Fitting a minibinder to a glutaredoxin

A phenylalanine sits in a loop just ahead of the Cys-Pro-Tyr-Cys motif of our target, a glutaredoxin from Pseudomonadota. Facing it is a helical minibinder of 94 residues.

Target: MAKITIYTTMFCPYCIRAKKLLKSKGQEFEEIDIGEHPRERAVMMEKAGGARTVPQIFIGDRHVGGCDDLYALERAGKLDPLLA

Starting binder: GSEELEGLSNEELLRRLKEIIRRIRERFESGELSPEEMDELNEQLANVKAEVMRRSGLEEFFDYLRERYRRAESDSEMFEIMEEMREVIERKLR

Predicted complex (target, then binder):
């Protein structure tokens, strides 16, 4: 199973939505709250090619992107292969 | 930012908090809240929270809200948590 990391903040509805999709796939994930851990925003941005916003989702070493990107993979039938 | 908030009365700070929450809800429910706008509104909200903590010391309450938020499974639950936050802050500052 690939390790999943999601960068989030409090009061982020797209973060809830992204987590809900991952949970629906039976996935466990590490959640890193960048409001609680401000230095983690810089780490997220470095790994995400400069993206500042949350959520940012990583499956293994692959940067999936944000909530819309995760859902786009699902709609295209491309998310399940990444999770296998 | 935070220097501007230090000059607000408790009433003005509460008004700012209510407007931020209303704007998040309104923009999200209309489908028009971009990740960039959400980031901006959340930064504004975090600044208000920090000023509230400076005035009133609600750190344990905010820790409790954070735990509830982490377990939230819907935007409805998120907005319920935001409303509880507003209610407690309003009582504390008045």
């Amino acid at each position: 199973m690939a390790k999943i990391t999601i960068y989030t903040t409090m009061f982020c509805p797209y973060c809830i939505r992204a987590k809900k999709l991952l949970k629906s796939k039976g996935q466990e994930f590490e959640e890193i709250d960048i409001g609680e851990h401000p230095r983690e925003r810089a780490v997220m941005m470095e790994k995400a090619g400069g993206a500042r916003t949350v959520p940012q989702i990583f499956i293994g070493d692959r940067h999936v992107g944000g909530c819309d990107d995760l859902y786009a993979l699902e709609r295209a039938g491309k998310l399940d292969p990444l999770l296998a | 930012g935070s220097e501007e908030l230090e000059g607000l009365s408790n009433e003005e700070l509460l008004r700012r908090l209510k407007e931020i929450i209303r704007r998040i809800r309104e923009r999200f429910e209309s489908g028009e809240l971009s990740p960039e706008e959400m980031d901006e509104l959340n930064e504004q909200l975090a600044n208000v929270k920090a000023e509230v903590m400076r005035r009133s010391g609600l750190e344990e309450f905010f820790d409790y809200l954070r735990e509830r938020y982490r377990r939230a499974e819907s935007d409805s639950e998120m907005f319920e948590i935001m409303e509880e936050m507003r209610e407690v802050i309003e009582r504390k500052l008045r």

All the structures and outcomes here come from computation, and none is measured.

At the start, binder Leu45, Tyr69, Met78, Ile81, Met82 and Met85 gather around that phenylalanine, target Phe11, while binder Phe28 rests on target Pro13 and Arg17. Every mutation is in the binder, and each mutant is built on and compared with the incumbent, the best design so far.

Problem: If the binder carries D75E, does its predicted binding get stronger?

Solution: Yes, it gets stronger, and this mutant becomes the incumbent. Asp75, in the binder's fifth helix, has no steady contact. Glu75 lies against target Pro13 and forms salt bridges with target Arg17 and Lys20. The charge is unchanged, so the extra methylene's reach is the likely benefit.

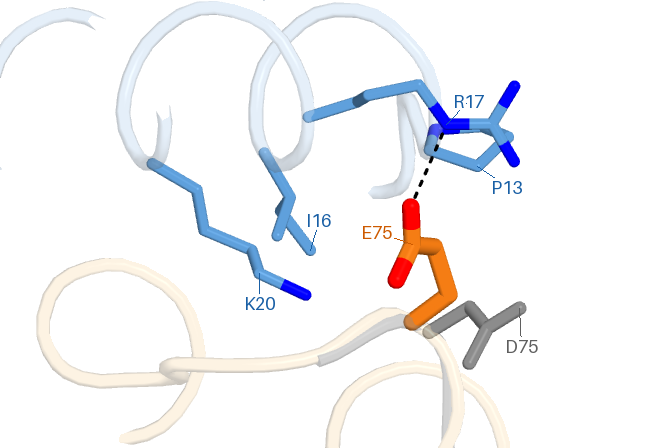
D75E beside target Pro13, Ile16, Arg17 and Lys20, with the old side chain gray, the new one orange and target residues blue. Each close-up shows one of several predicted models, with close polar atoms joined by dashes; the description keeps to bonds found in a majority of the models.

Problem: Say what N42I/E75Q does to the modelled interaction.

Solution: Nothing notable; the interaction holds and the incumbent stays. Gln75 gives up the salt bridges but hydrogen bonds to the backbone of target Pro13. In the third helix, Ile42 trades asparagine's hydrogen bonds to the backbone of target Met10 and Phe11 for packing on target Cys12. Gains and losses may cancel.

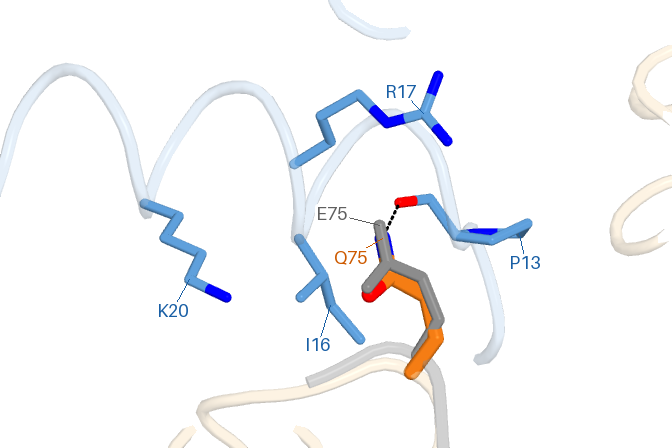
E75Q with target Pro13, Ile16, Arg17 and Lys20.

Problem: Is F28L/L33D/E73V/M82W predicted to outperform the incumbent?

Solution: No, it underperforms by a wide margin. In the second helix, Phe28 covers target Pro13, Tyr14 and Arg17, whereas Leu28 reaches only the proline. Loop residue 33 loses its backbone hydrogen bond to target Tyr14. Val73 finds target Lys23, and Trp82 stays on target Phe11. Uncovering the tyrosine is a plausible cost, though no mutation is isolated.

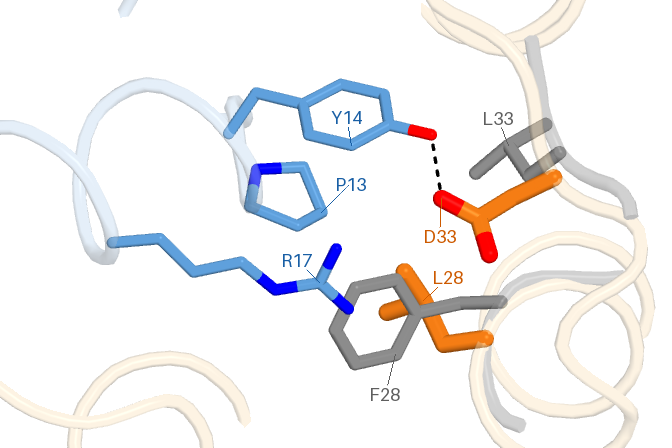
F28L and L33D with target Pro13, Tyr14 and Arg17.

Problem: Would R66K disrupt binding in the model?

Solution: No, binding looks undisturbed, and the incumbent stays. Arg66, in the fourth helix, leans on target Met10 and forms a salt bridge with target Glu36. Lys66 keeps only the methionine contact, which suggests that the bridge contributes little.

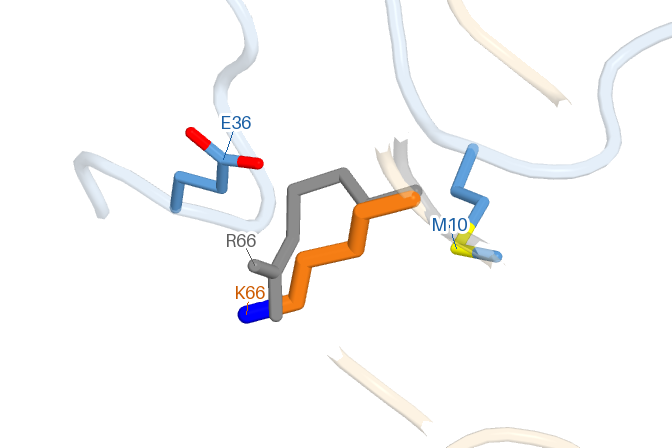
R66K with target Met10 and Glu36.

Problem: Does P35E/M38S/D39S/E43F compromise predicted binding?

Solution: No, it's an improvement, and this mutant is the new incumbent. All the changes lie in the third helix. Pro35 touches target Thr53, but Glu35 lies along target Tyr14 and Cys67 and hydrogen bonds to the backbone of Cys67 and Asp68. Backbone NH groups are good partners for a carboxylate, which may offset the nearby negative charge of Asp68.

Position 38 moves from target Pro13 to Tyr14 as it shrinks to serine. Ser39 exchanges aspartate's salt bridge with target Arg41 for contact with target Thr53 and a hydrogen bond to the backbone of target Val54. Where Glu43 has no steady partner, Phe43 settles on target Thr9, Ile34 and Arg41. The credit belongs to the set.

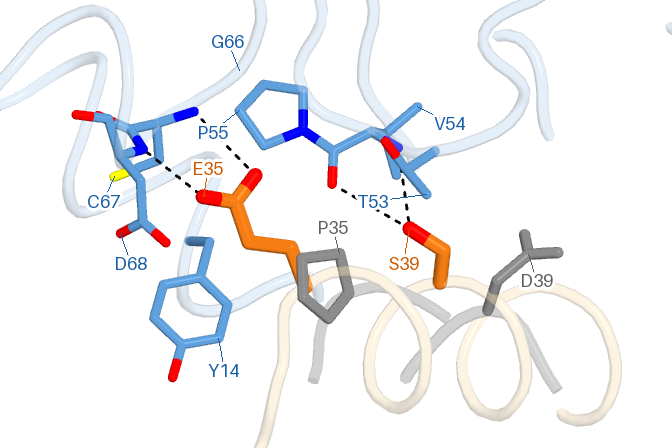
P35E and D39S with target Tyr14, Thr53, Val54, Cys67 and Asp68.

Problem: With E35S/F43H/L45K/A72F, does predicted binding get stronger?

Solution: No, it weakens sharply. Ser35 loses glutamate's backbone hydrogen bonds and only grazes target Thr53, while His43 holds none of phenylalanine's contacts. Lys45 still meets target Phe11, but brings charge to a greasy spot. The loop's Phe72 gains packing on target Ile16, apparently too little to compensate.

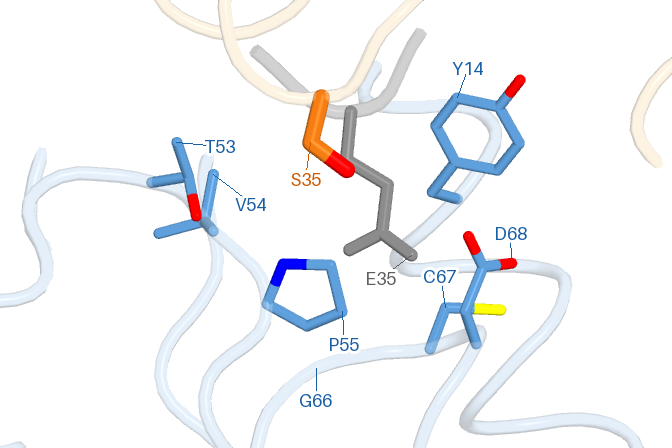
E35S with target Tyr14, Thr53, Cys67 and Asp68.

Problem: What does L33I/N42M/E73Y/M78V do to the computed interaction?

Solution: It loosens the interaction. Ile33 keeps the backbone hydrogen bond to target Tyr14 but no longer packs against it. Met42 replaces a hydrogen bond with packing on target Phe11, Cys12 and Pro13. Val78, in the fifth helix, loses methionine's contacts with target Cys12 and Pro13, perhaps because it is too short. Tyr73, like the glutamate before it, hardly meets the target.

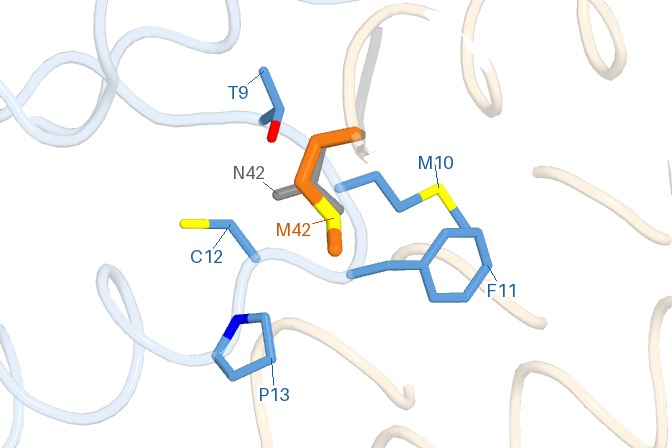
N42M with target Thr9, Met10, Phe11, Cys12 and Pro13.

Problem: Does L33I/E35N outperform the incumbent at predicted binding?

Solution: No, it underperforms. Here Ile33 preserves both of leucine's interactions with target Tyr14. Asn35, however, rests on target Thr53 and abandons Tyr14, Cys67 and Asp68. Removing the charge clash with Asp68 may not repay the lost hydrogen bonds, although L33I could share the blame.

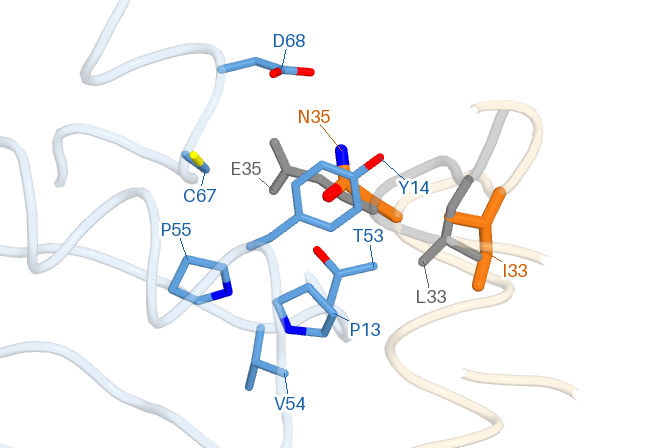
E35N and L33I with target Tyr14, Thr53, Cys67 and Asp68.

Problem: Would R66L be expected to disrupt binding?

Solution: No, binding looks much the same, and the incumbent stays. Leu66 cannot form the salt bridge with target Glu36, yet it still packs on target Met10. Arginine, lysine and leucine all offer a hydrocarbon stretch to that methionine, which may be all this position needs.

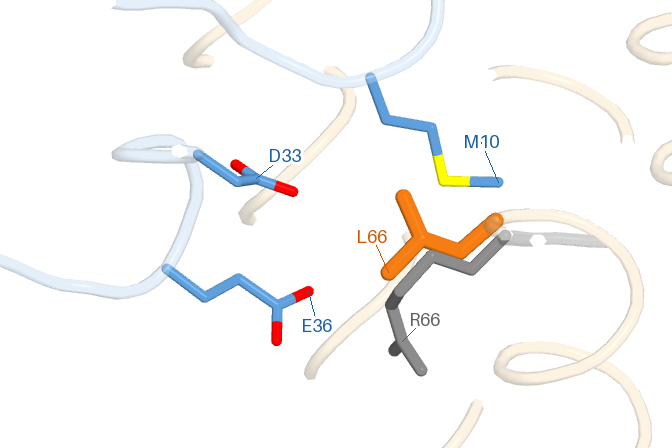
R66L with target Met10, Asp33 and Glu36.

Problem: Does L33I/S34H compromise binding in the model?

Solution: Yes, it compromises it. The contacts don't explain why: Ile33 keeps its hold on target Tyr14, and its loop neighbor His34 adds a backbone hydrogen bond to the same residue, which Ser34 only brushes. L33I keeps appearing in weaker mutants, but never alone.

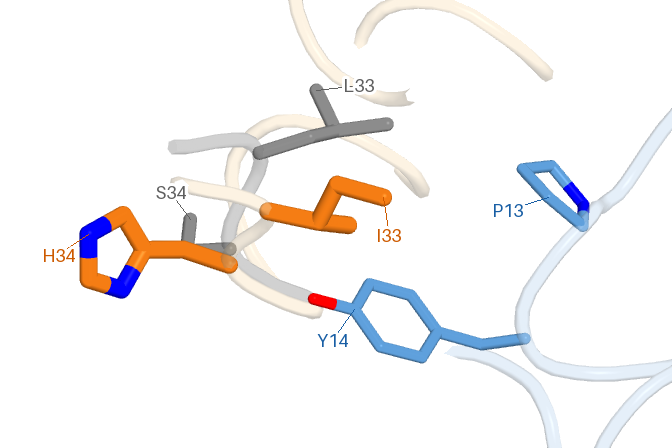
L33I and S34H with target Pro13 and Tyr14.

Problem: If the binder carries N42V/M78L, is binding predicted to get stronger?

Solution: Yes, it gets stronger, and this mutant takes over as incumbent. Val42 gives up asparagine's hydrogen bond to the backbone of target Phe11 and packs on target Thr9, Phe11 and Cys12. Leu78 lets go of Cys12 but keeps target Phe11, Pro13 and Ile16. These compact nonpolar side chains probably fit well around the phenylalanine, though their shares cannot be separated.

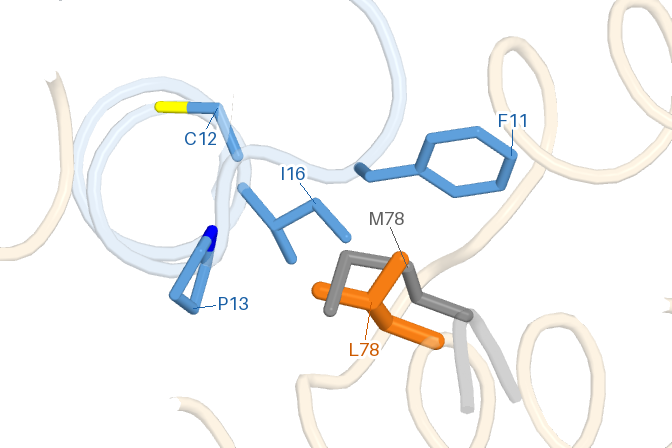
M78L with target Phe11, Cys12, Pro13 and Ile16.

Problem: Say what K49I/L65V does to the predicted interaction.

Solution: Nothing notable, so the incumbent stays. In the third helix, Lys49 touches target Met10 and Phe11, while Ile49 touches only Phe11. In the fourth, Leu65 skims Met10, while Val65 meets Phe11. This looks like an even exchange of nonpolar contact.

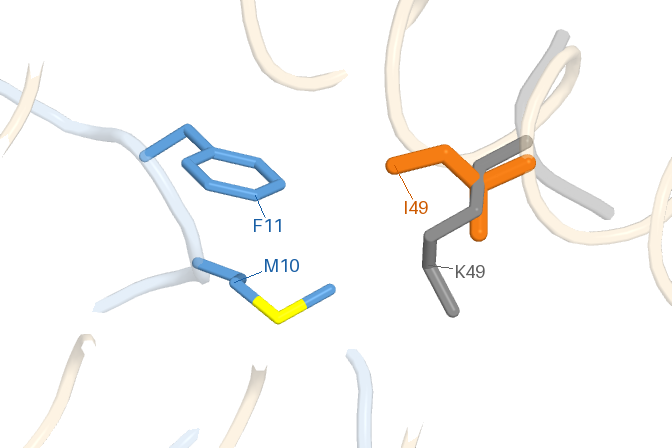
K49I with target Met10 and Phe11.

Problem: Is R16K expected to outperform the incumbent?

Solution: No, they perform alike, and the incumbent stays. Neither arginine nor lysine at this second-helix position has a steady target contact, and the swap preserves the charge.

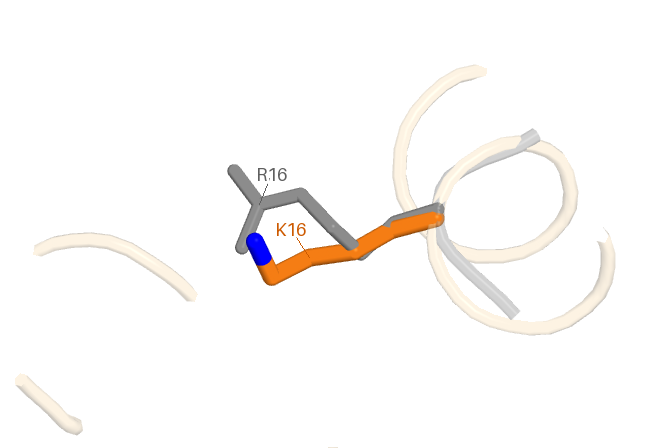
R16K, with no target residue close enough to draw.

Problem: Would L33M/S34A/E75D/F79E disrupt modelled binding?

Solution: Yes, binding weakens. Met33 keeps the backbone hydrogen bond to target Tyr14 but loses the packing, and Ala34 remains marginal. Asp75 reaches target Arg17 but no longer Lys20, consistent with this position favoring a longer side chain. Glu79 loses phenylalanine's faint contact with target Pro13. Several small losses may add up.

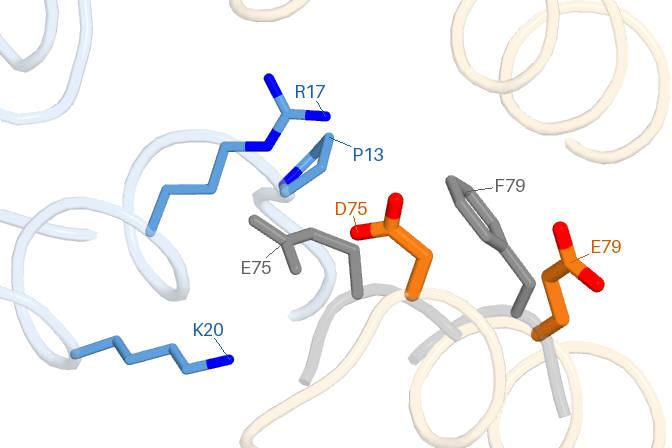
E75D and F79E with target Pro13, Arg17 and Lys20.

Problem: Does L65K/A72K compromise predicted binding?

Solution: Yes, it compromises it. Lys65 only skims target Met10, as leucine does, and Lys72 packs on target Ile16 where alanine scarcely reaches. No lost contact accounts for the result. Added positive charge near target Lys20 and Lys23 is one possible cause.

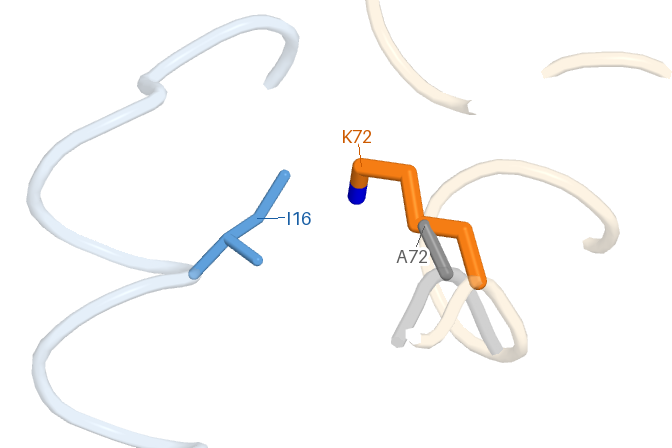
A72K with target Ile16.

Problem: If the binder carries N47D, does computed binding get stronger?

Solution: No, it stays about the same, and the incumbent stands. Position 47, in the third helix, makes no steady target contact as asparagine or aspartate, so the new charge seems to go unnoticed.

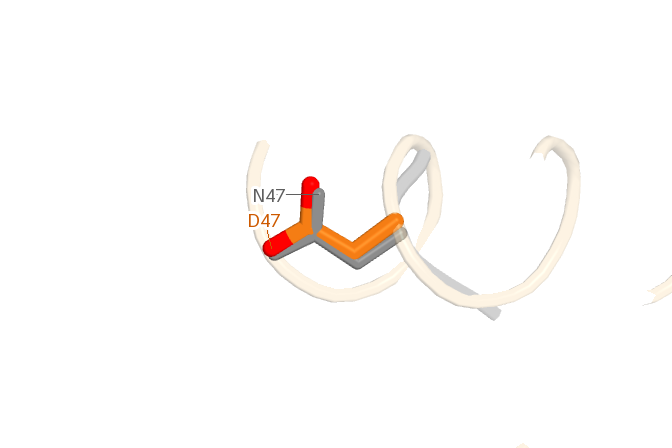
N47D, with no target residue near enough to show.

The best design overall carries P35E/M38S/D39S/N42V/E43F/D75E/M78L. It is predicted to bind far better than the starting binder, with a confidently modelled interface.

Final binder: GSEELEGLSNEELLRRLKEIIRRIRERFESGELSEEESSELVFQLANVKAEVMRRSGLEEFFDYLRERYRRAESESELFEIMEEMREVIERKLR

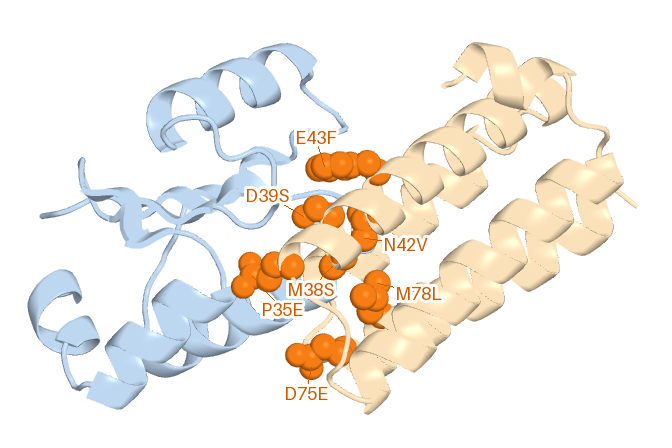
The final complex, with the target pale blue, the binder pale orange and side chains that differ from the start as orange spheres.

So what does this target want? The predictions favor a nonpolar pocket for target Phe11, built from binder Val42, Leu45, Leu78, Met82 and Met85, with Tyr69 and the hydrocarbon part of Lys49 alongside. They also favor covering target Pro13 and Tyr14, with an aromatic ring at binder position 28 and leucine at 33.

Along the third helix, the favored combination is glutamate at 35 for the backbone of target Cys67 and Asp68, small serines at 38 and 39, and phenylalanine at 43 against target Thr9, Ile34, Arg41 and Val54. At binder position 75, glutamate beats aspartate, apparently by reaching both target Arg17 and Lys20, although a glutamine mutant holds level in combination with N42I. Binder positions 16, 47 and 66 tolerate the changes tried.

The predictions argue against shortening binder residues 28, 35 or 75, replacing Leu33 or Phe43, and placing lysine at 45, 65 or 72. Most of those warnings come from combined mutations, so they are firmer for the combinations than for any single position.